Side-chain swaps in a nanobody against a Streptomyces STAS domain-containing protein

The target is a STAS domain-containing protein from Streptomyces: MTAHPPGDGLTVTTPDRRTAHLHLSGELDHTTAEELLAAALQQIAAQPHLRDLHLDCAHVRACDPMGLSLLLALHRRTSAAGIHLHLDARPPAMDRLLTVTGTLTHLTSPPGEQGTVPAG

The binder starts as this nanobody, numbered sequentially: QVQLQESGGGLVQAGGSLRLSCAASGIISGILGMAWYRQTPGKQRERIAIIFLLGDTFYVDSVKGRFTISRDDAKNTMYLQMNSLIPEDTAVYYCNLLRLKYGELSEFWGRGTQVTVSS

The predicted pose of the binder on its target:
């Protein structure tokens, strides 16, 4: 189990070899989302039995366009690796963003499901 | 003020192809993504394709494999390549831009371009 202080608002814990938790806070913008992606990819590489990657979103204050795009990129990488991405405890503003953009179901789907563009 | 202008619509025979363009102007920041919608008379507009800032794309099933959305950032222009067209694709096609700034989502719309697919 490891934890380290990230730049703005990212903490990583690994409760077992099948699970990693990334705890987010603050802004999910171009800088912090790249740190998130890098940390997540490190966990994927370091844990060959990883099955579940949890992003704890309870303290995310805002998500900008690059932040959303990097979450989509993360979902691509976890799906390719057979890992289920979980967006836990999403604040209402984050739910609204993901719903309006039609990305919520895609970003919360298990590996092997293909996302579709919702009828708008 | 953001403005979107579609072009490339027209009449095409079934099995044919068209490429729609959407030029965006007046945009300063906060672009979340761009999308194509279509509408037939008496029905609600349907989002058929969307492209996000880093290039992720999504399609409705009825166009998947036949239509391709793309973007040229240097020209602030989005495209929809439409192949293997069928009469059911006949509609007014609208360009849409999603903007997120200061926590507020905004949508901007073009005026639409008619696509007619004859059998």
């Amino acid at each position: 189990m490891t934890a380290h202080p990230p730049g703005d608002g990212l903490t990583v814990t690994t409760p077992d070899r099948r699970t990693a938790h990334l705890h987010l806070s603050g802004e999910l913008d171009h800088t912090t989302a790249e740190e998130l992606l890098a940390a997540a990819l490190q966990q994927i590489a370091a844990q060959p039995h990883l099955r579940d990657l949890h992003l704890d979103c309870a303290h995310v204050r805002a998500c900008d366009p690059m932040g959303l795009s990097l979450l989509l990129a993360l979902h691509r990488r976890t799906s390719a690796a057979g890992i289920h991405l979980h967006l836990d405890a999403r604040p209402p503003a984050m739910d609204r963003l993901l719903t309006v953009t039609g990305t919520l179901t895609h970003l919360t789907s298990p590996p092997g499901e293909q996302g579709t563009v919702p009828a708008g | 003020q953001v403005q979107l202008q579609e072009s490339g619509g027209g009449l095409v025979q079934a099995g044919g192809s068209l490429r729609l363009s959407c030029a965006a102007s007046g945009i300063i920041s906060g672009i979340l993504g761009m999308a194509w919608y279509r509408q037939t008379p008496g029905k609600q507009r349907e989002r058929i394709a969307i492209i996000f800032l880093l290039g992720d794309t999504f399609y409705v099933d009825s166009v998947k494999g036949r239509f391709t959305i793309s973007r040229d950032d240097a020209k602030n222009t989005m495209y929809l390549q439409m192949n293997s067209l069928i009469p059911e694709d006949t509609a007014v096609y609208y360009c849409n831009l999603l903007r997120l700034k200061y926590g507020e989502l905004s949508e901007f719309w073009g005026r639409g371009t008619q696509v007619t697919v004859s059998s």

All structures and changes in binding here are computed predictions, not measurements.

Step 1. Are L54Y and Y59W likely to make the binder stickier toward the target? No, likely far less sticky, so the starting design remains the current lead. In the binder's CDR2, Leu54 rests against target Met66, Ser69 and Leu70, while Tyr59 only grazes target Val117. The variant cannot be placed reliably, so its contacts are unknown, but a rigid ring may fit poorly where leucine sits.

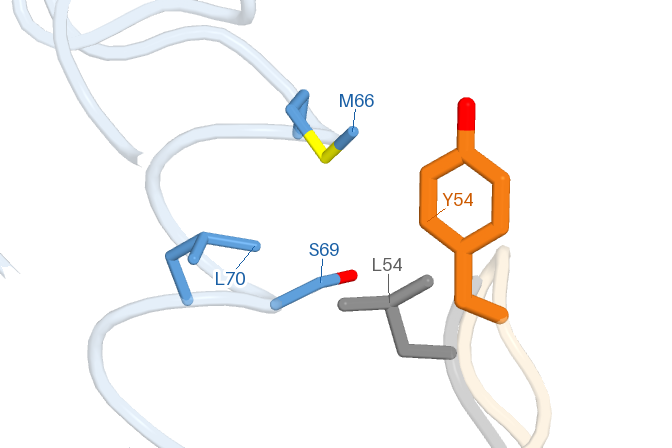
L54Y beside target Met66, Ser69 and Leu70, with the old side chain gray, the new one orange and target residues blue. Here and below, any dashes link polar atoms that lie close in one sampled model; the text goes by what most predictions agree on, which may be fewer bonds.

Step 2. Could F58W with L105V boost affinity? No, the pair likely reduces it sharply. The binder's Phe58 in CDR2 lies against target Leu72 and His106, and its Leu105 in CDR3 meets target Val100. No dependable complex emerges. Tryptophan may crowd the first site, or the shorter valine may fall short of the second.

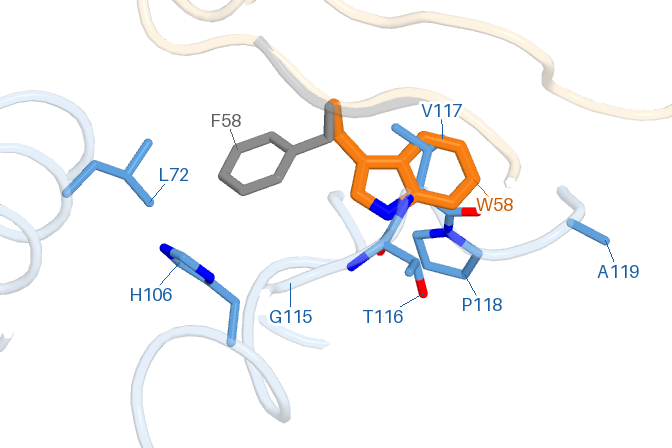
F58W, overlaid on the earlier design's pose, with target residues including Leu72 and His106.

Step 3. Does I50L with L53Y help or hurt? It hurts predicted binding badly. In CDR2, Ile50 only brushes target Thr101, whereas Leu53 covers target Pro65 and Met66. The new arrangement is uncertain, though that nonpolar patch may have little room for tyrosine's ring and hydroxyl.

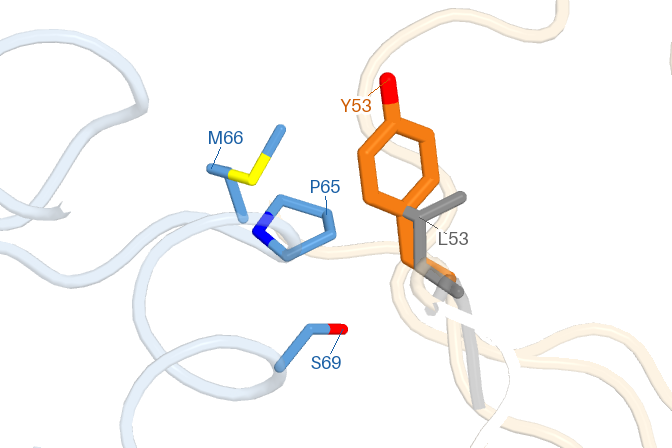
L53Y with target Pro65, Met66 and Ser69.

Step 4. Do G30S and L32F make this binder stickier? No, it is modelled as much less sticky. In CDR1, Gly30 skims target Pro65, and Leu32 nestles among target Pro65, Leu68 and Thr101. With no trustworthy structure, the cause stays open: phenylalanine may be too bulky, or the loop may need glycine's flexibility.

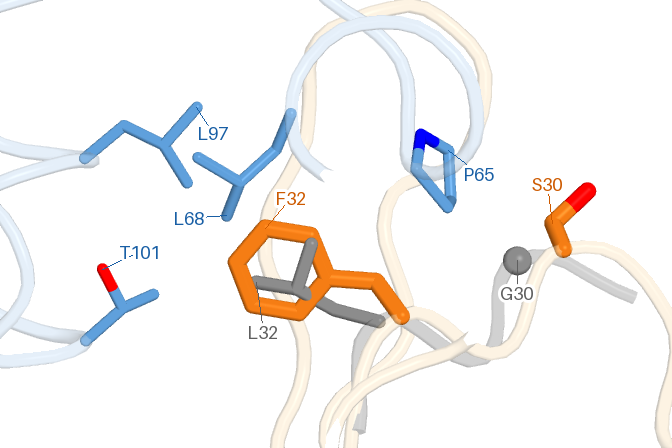
L32F and G30S with target Pro65, Leu68, Leu97 and Thr101.

Step 5. Is it true that G30V with D56T would impair recognition of the target? True, predicted recognition is severely impaired. The binder's Asp56 in CDR2 leans on target Leu72 and forms a salt bridge with target Arg76. The variant finds no convincing fit. Neutral threonine cannot keep that bridge, and valine at binder position 30 may also strain CDR1.

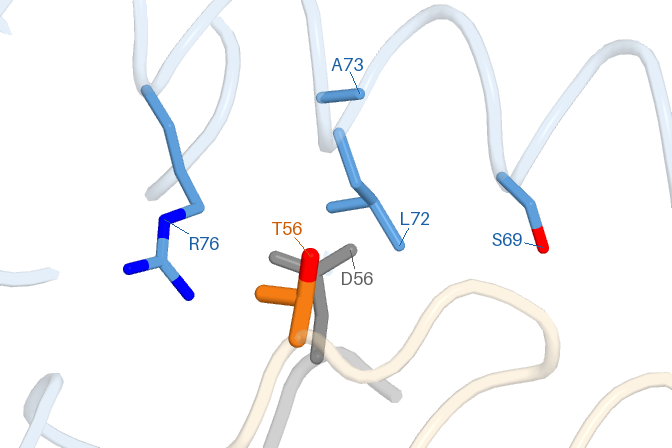
D56T with target Ser69, Leu72, Ala73 and Arg76.

Step 6. Do L32E and F58M leave binding unchanged? No, computed binding drops steeply. Glutamate brings a charge to the binder position beside target Pro65 and Leu68, and methionine removes the ring facing target Leu72 and His106. Either could be costly, and the new contacts cannot be assigned.

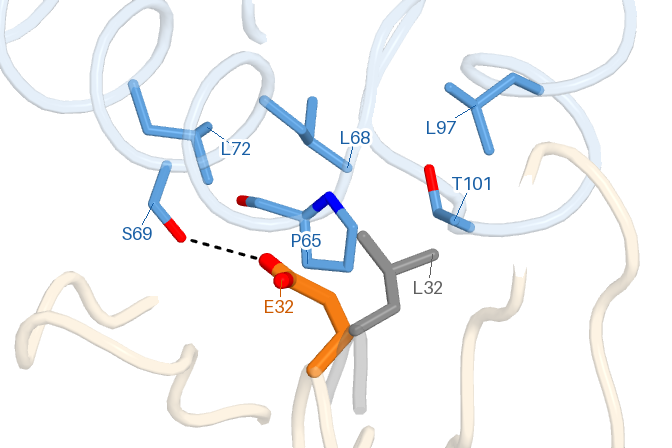
L32E with target residues including Pro65, Leu68 and Thr101.

Step 7. Are I50L and Y59W likely to make the binder stickier? No, likely less sticky. The original CDR2 residues make only glancing contact, Ile50 with target Thr101 and Tyr59 with target Val117. The variant has no reliable placement, and such light contacts do not explain the loss.

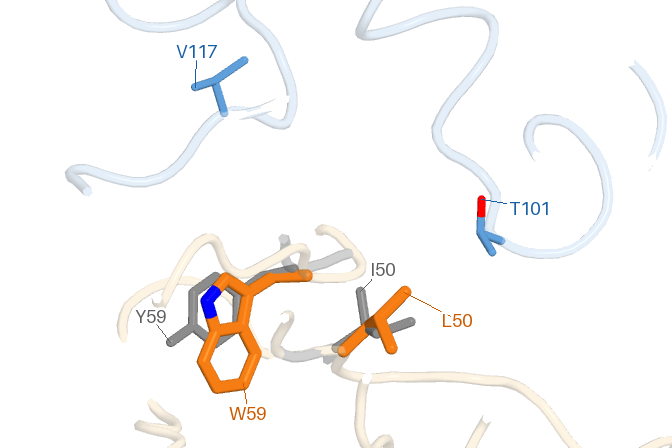
Y59W and I50L with target Thr101 and Val117.

Step 8. Could I31R boost affinity? Yes, it likely does, and this variant becomes the current lead. At this CDR1 position, isoleucine and arginine alike only graze target Pro65. The swap trades a greasy side chain for a charged one at the interface's edge, but the contacts offer no reason for the gain.

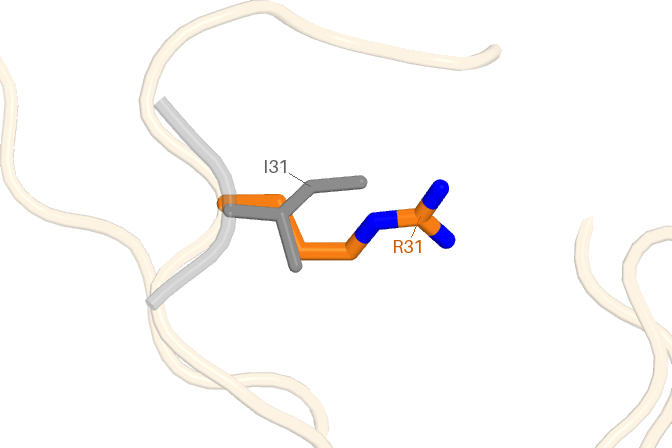
I31R, with no target residue near enough to be drawn.

Step 9. Does L54T with Y59I help or hurt? It is predicted to hurt greatly, so the current lead keeps only I31R. There, binder Tyr59 has no lasting target contact, while Leu54 lies across target Met66, Ser69 and Leu70. The variant's fit is unresolved, but small, polar threonine plausibly covers that patch less well.

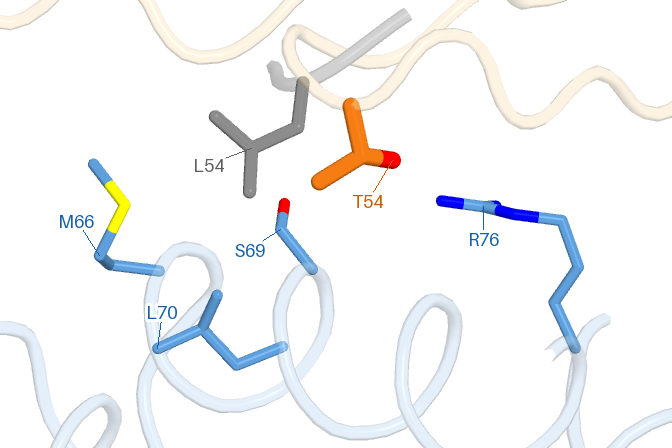
L54T with target Met66, Ser69, Leu70 and Arg76.

Step 10. Do D56N and T57H make this binder stickier? No, it is expected to be far less sticky. Asparagine keeps the shape of binder Asp56 but lacks the charge that pairs with target Arg76. Neighbouring Thr57 makes no consistent target contact, though histidine there could disturb CDR2. No credible complex is available to separate these possibilities.

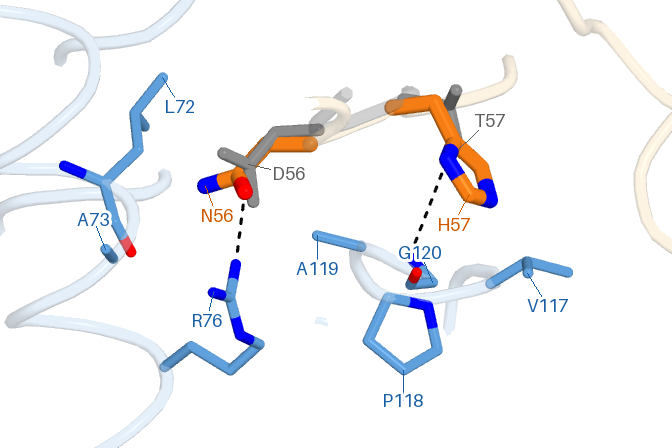
D56N and T57H with target residues including Leu72, Ala73 and Arg76.

Step 11. Is it true that L53A with Y59W would impair recognition? True, modelled recognition suffers heavily. Binder Tyr59 has no steady hold to lose, but alanine removes most of the side chain covering target Pro65 and Met66. Lost nonpolar packing is a reasonable guess, although the variant's position is uncertain.

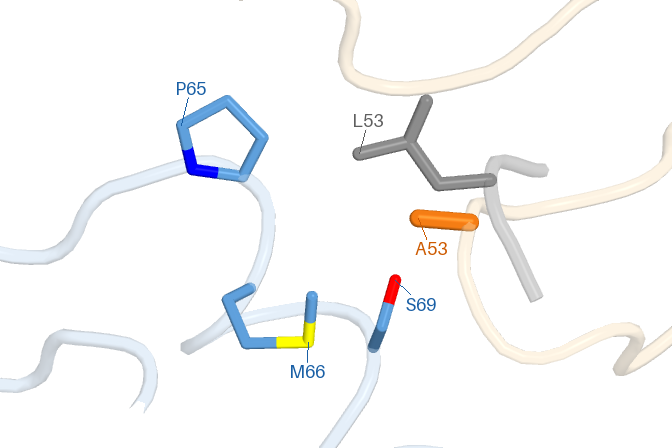
L53A with target Pro65, Met66 and Ser69.

Step 12. Do L32M and M34L leave binding unchanged? No, predicted binding goes up, and both CDR1 swaps join I31R in the current lead. Binder Met32 keeps leucine's contacts with target Pro65 and Leu68, and reaches Leu97 in place of Thr101. Binder position 34 has no stable target contact before or after, while Leu53 gains a backbone hydrogen bond to target Ser69. Flexible, nonpolar methionine may settle better between the target's helices, though Leu34 could contribute indirectly.

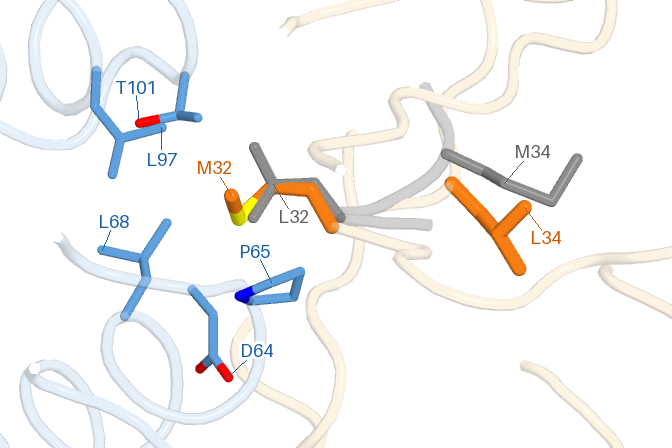
L32M and M34L with target Asp64, Pro65, Leu68, Leu97 and Thr101.

Step 13. Is F58H likely to make the binder stickier? No, likely far less sticky. This lone swap replaces the binder's phenyl ring against target Leu72 and His106 with a smaller, more polar ring, and no reliable complex results. The site appears to need hydrophobic surface, with aromatic character alone being insufficient.

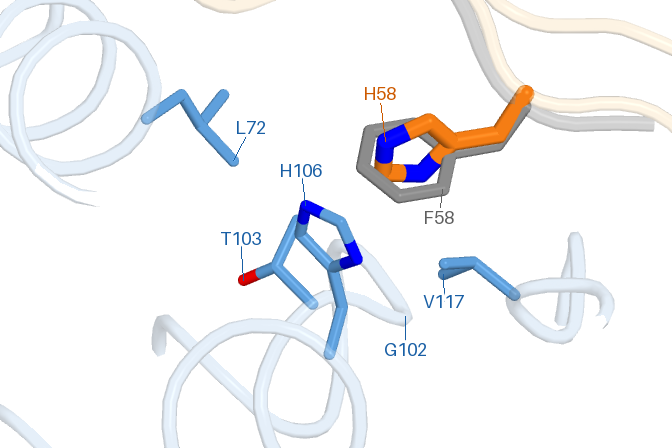
F58H with target residues including Leu72, Thr103 and His106.

Step 14. Could R31A with L100I boost affinity? Yes, likely by a large margin, and both enter the current lead. Binder Ala31 brushes target Pro65 just as arginine does. In CDR3, Leu100 touches target Asp64, Pro65 and Leu97, whereas Ile100 keeps only Leu97, and binder Met32 picks up Asp64. Isoleucine's different branching may let the two loops share this surface better, but neither swap can be credited alone.

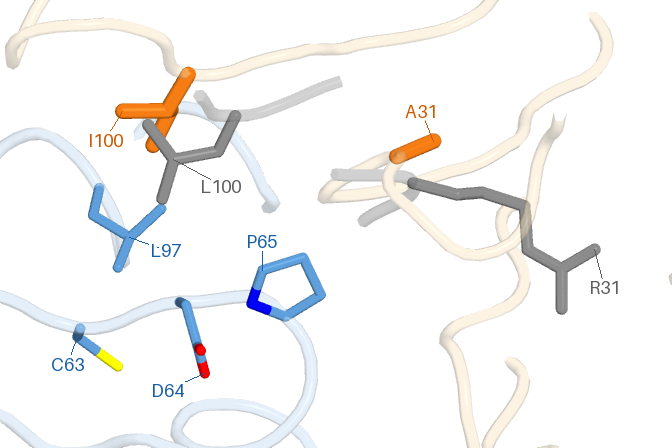
L100I and R31A with target Cys63, Asp64, Pro65 and Leu97.

Step 15. Does M32Q with F58N help or hurt? It hurts computed binding severely. Binder Met32 sits against target Asp64, Pro65, Leu68 and Leu97, and binder Phe58 against target Leu72, Thr103 and His106. The new contacts are unknown, but polar amides probably serve these largely nonpolar sites poorly.

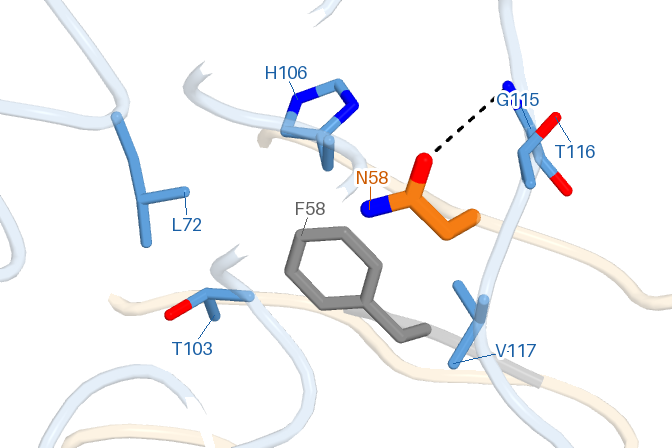
F58N with target residues including Leu72, Thr103 and His106.

Step 16. Do D56Q and Y59W make this binder stickier? No, it is predicted to be about equally sticky, and the current lead stands. Binder Gln56 loses aspartate's salt bridge to target Arg76 but still meets Leu72, and it now rests on target Ser69, hydrogen bonding to its side chain and backbone. Binder Trp59 grazes target Thr116 and Val117, where tyrosine has no steady contact. The new hydrogen bonds may offset the lost bridge.

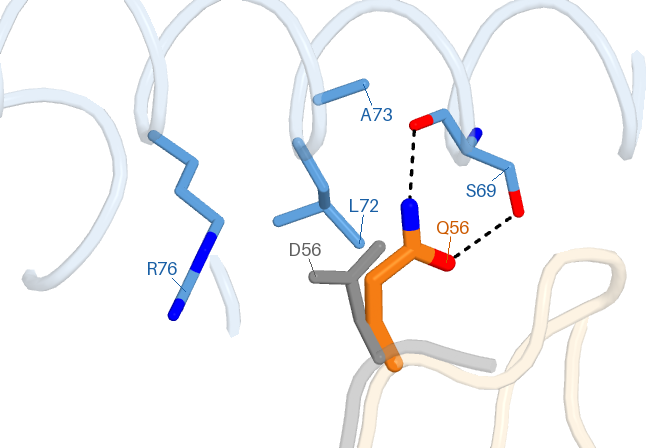
D56Q with target Ser69, Leu72, Ala73 and Arg76.

The best design comes from step 14, carries I31A, L32M, M34L and L100I, and is predicted to bind far better than the start: QVQLQESGGGLVQAGGSLRLSCAASGIISGAMGLAWYRQTPGKQRERIAIIFLLGDTFYVDSVKGRFTISRDDAKNTMYLQMNSLIPEDTAVYYCNLLRIKYGELSEFWGRGTQVTVSS

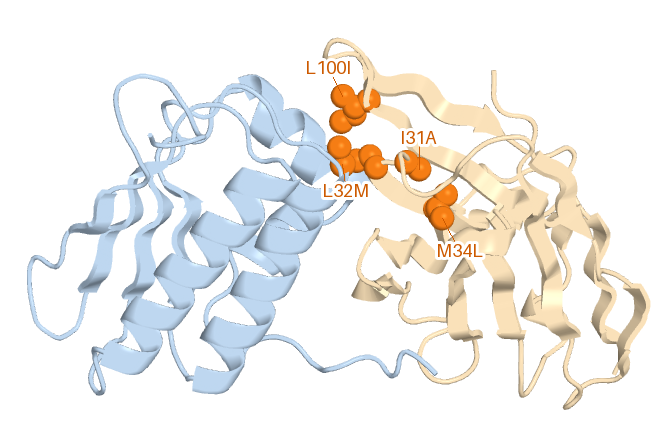
The whole final complex, with the target pale blue, the binder pale orange and side chains that differ from the start as orange spheres.

What does this target want from a binder? The predictions favor closely fitted nonpolar side chains against its helices. In the binder's CDR2, that means Phe52 against target Leu68, Leu72, Thr101 and Thr103, leucines at 53 and 54 around target Met66, and Phe58 against target Leu72 and His106. Binder Met32 and Ile100, each introduced alongside another swap, meet target Leu97. Binder Leu98 and Leu105 cover target Val100, and framework Arg47 hydrogen bonds to the backbone of target Val100 and Thr101. Binder position 56 seems to need a polar partner, either target Arg76 for aspartate or target Ser69 for glutamine, while small alanine suffices at binder position 31.

The predictions most clearly disfavor histidine at binder position 58. Paired swaps also argue, less directly, against other replacements for the binder's Phe58, polar or aromatic residues at 32, tyrosine or small side chains at 53 and 54, short neutral ones at 56, and giving up Gly30.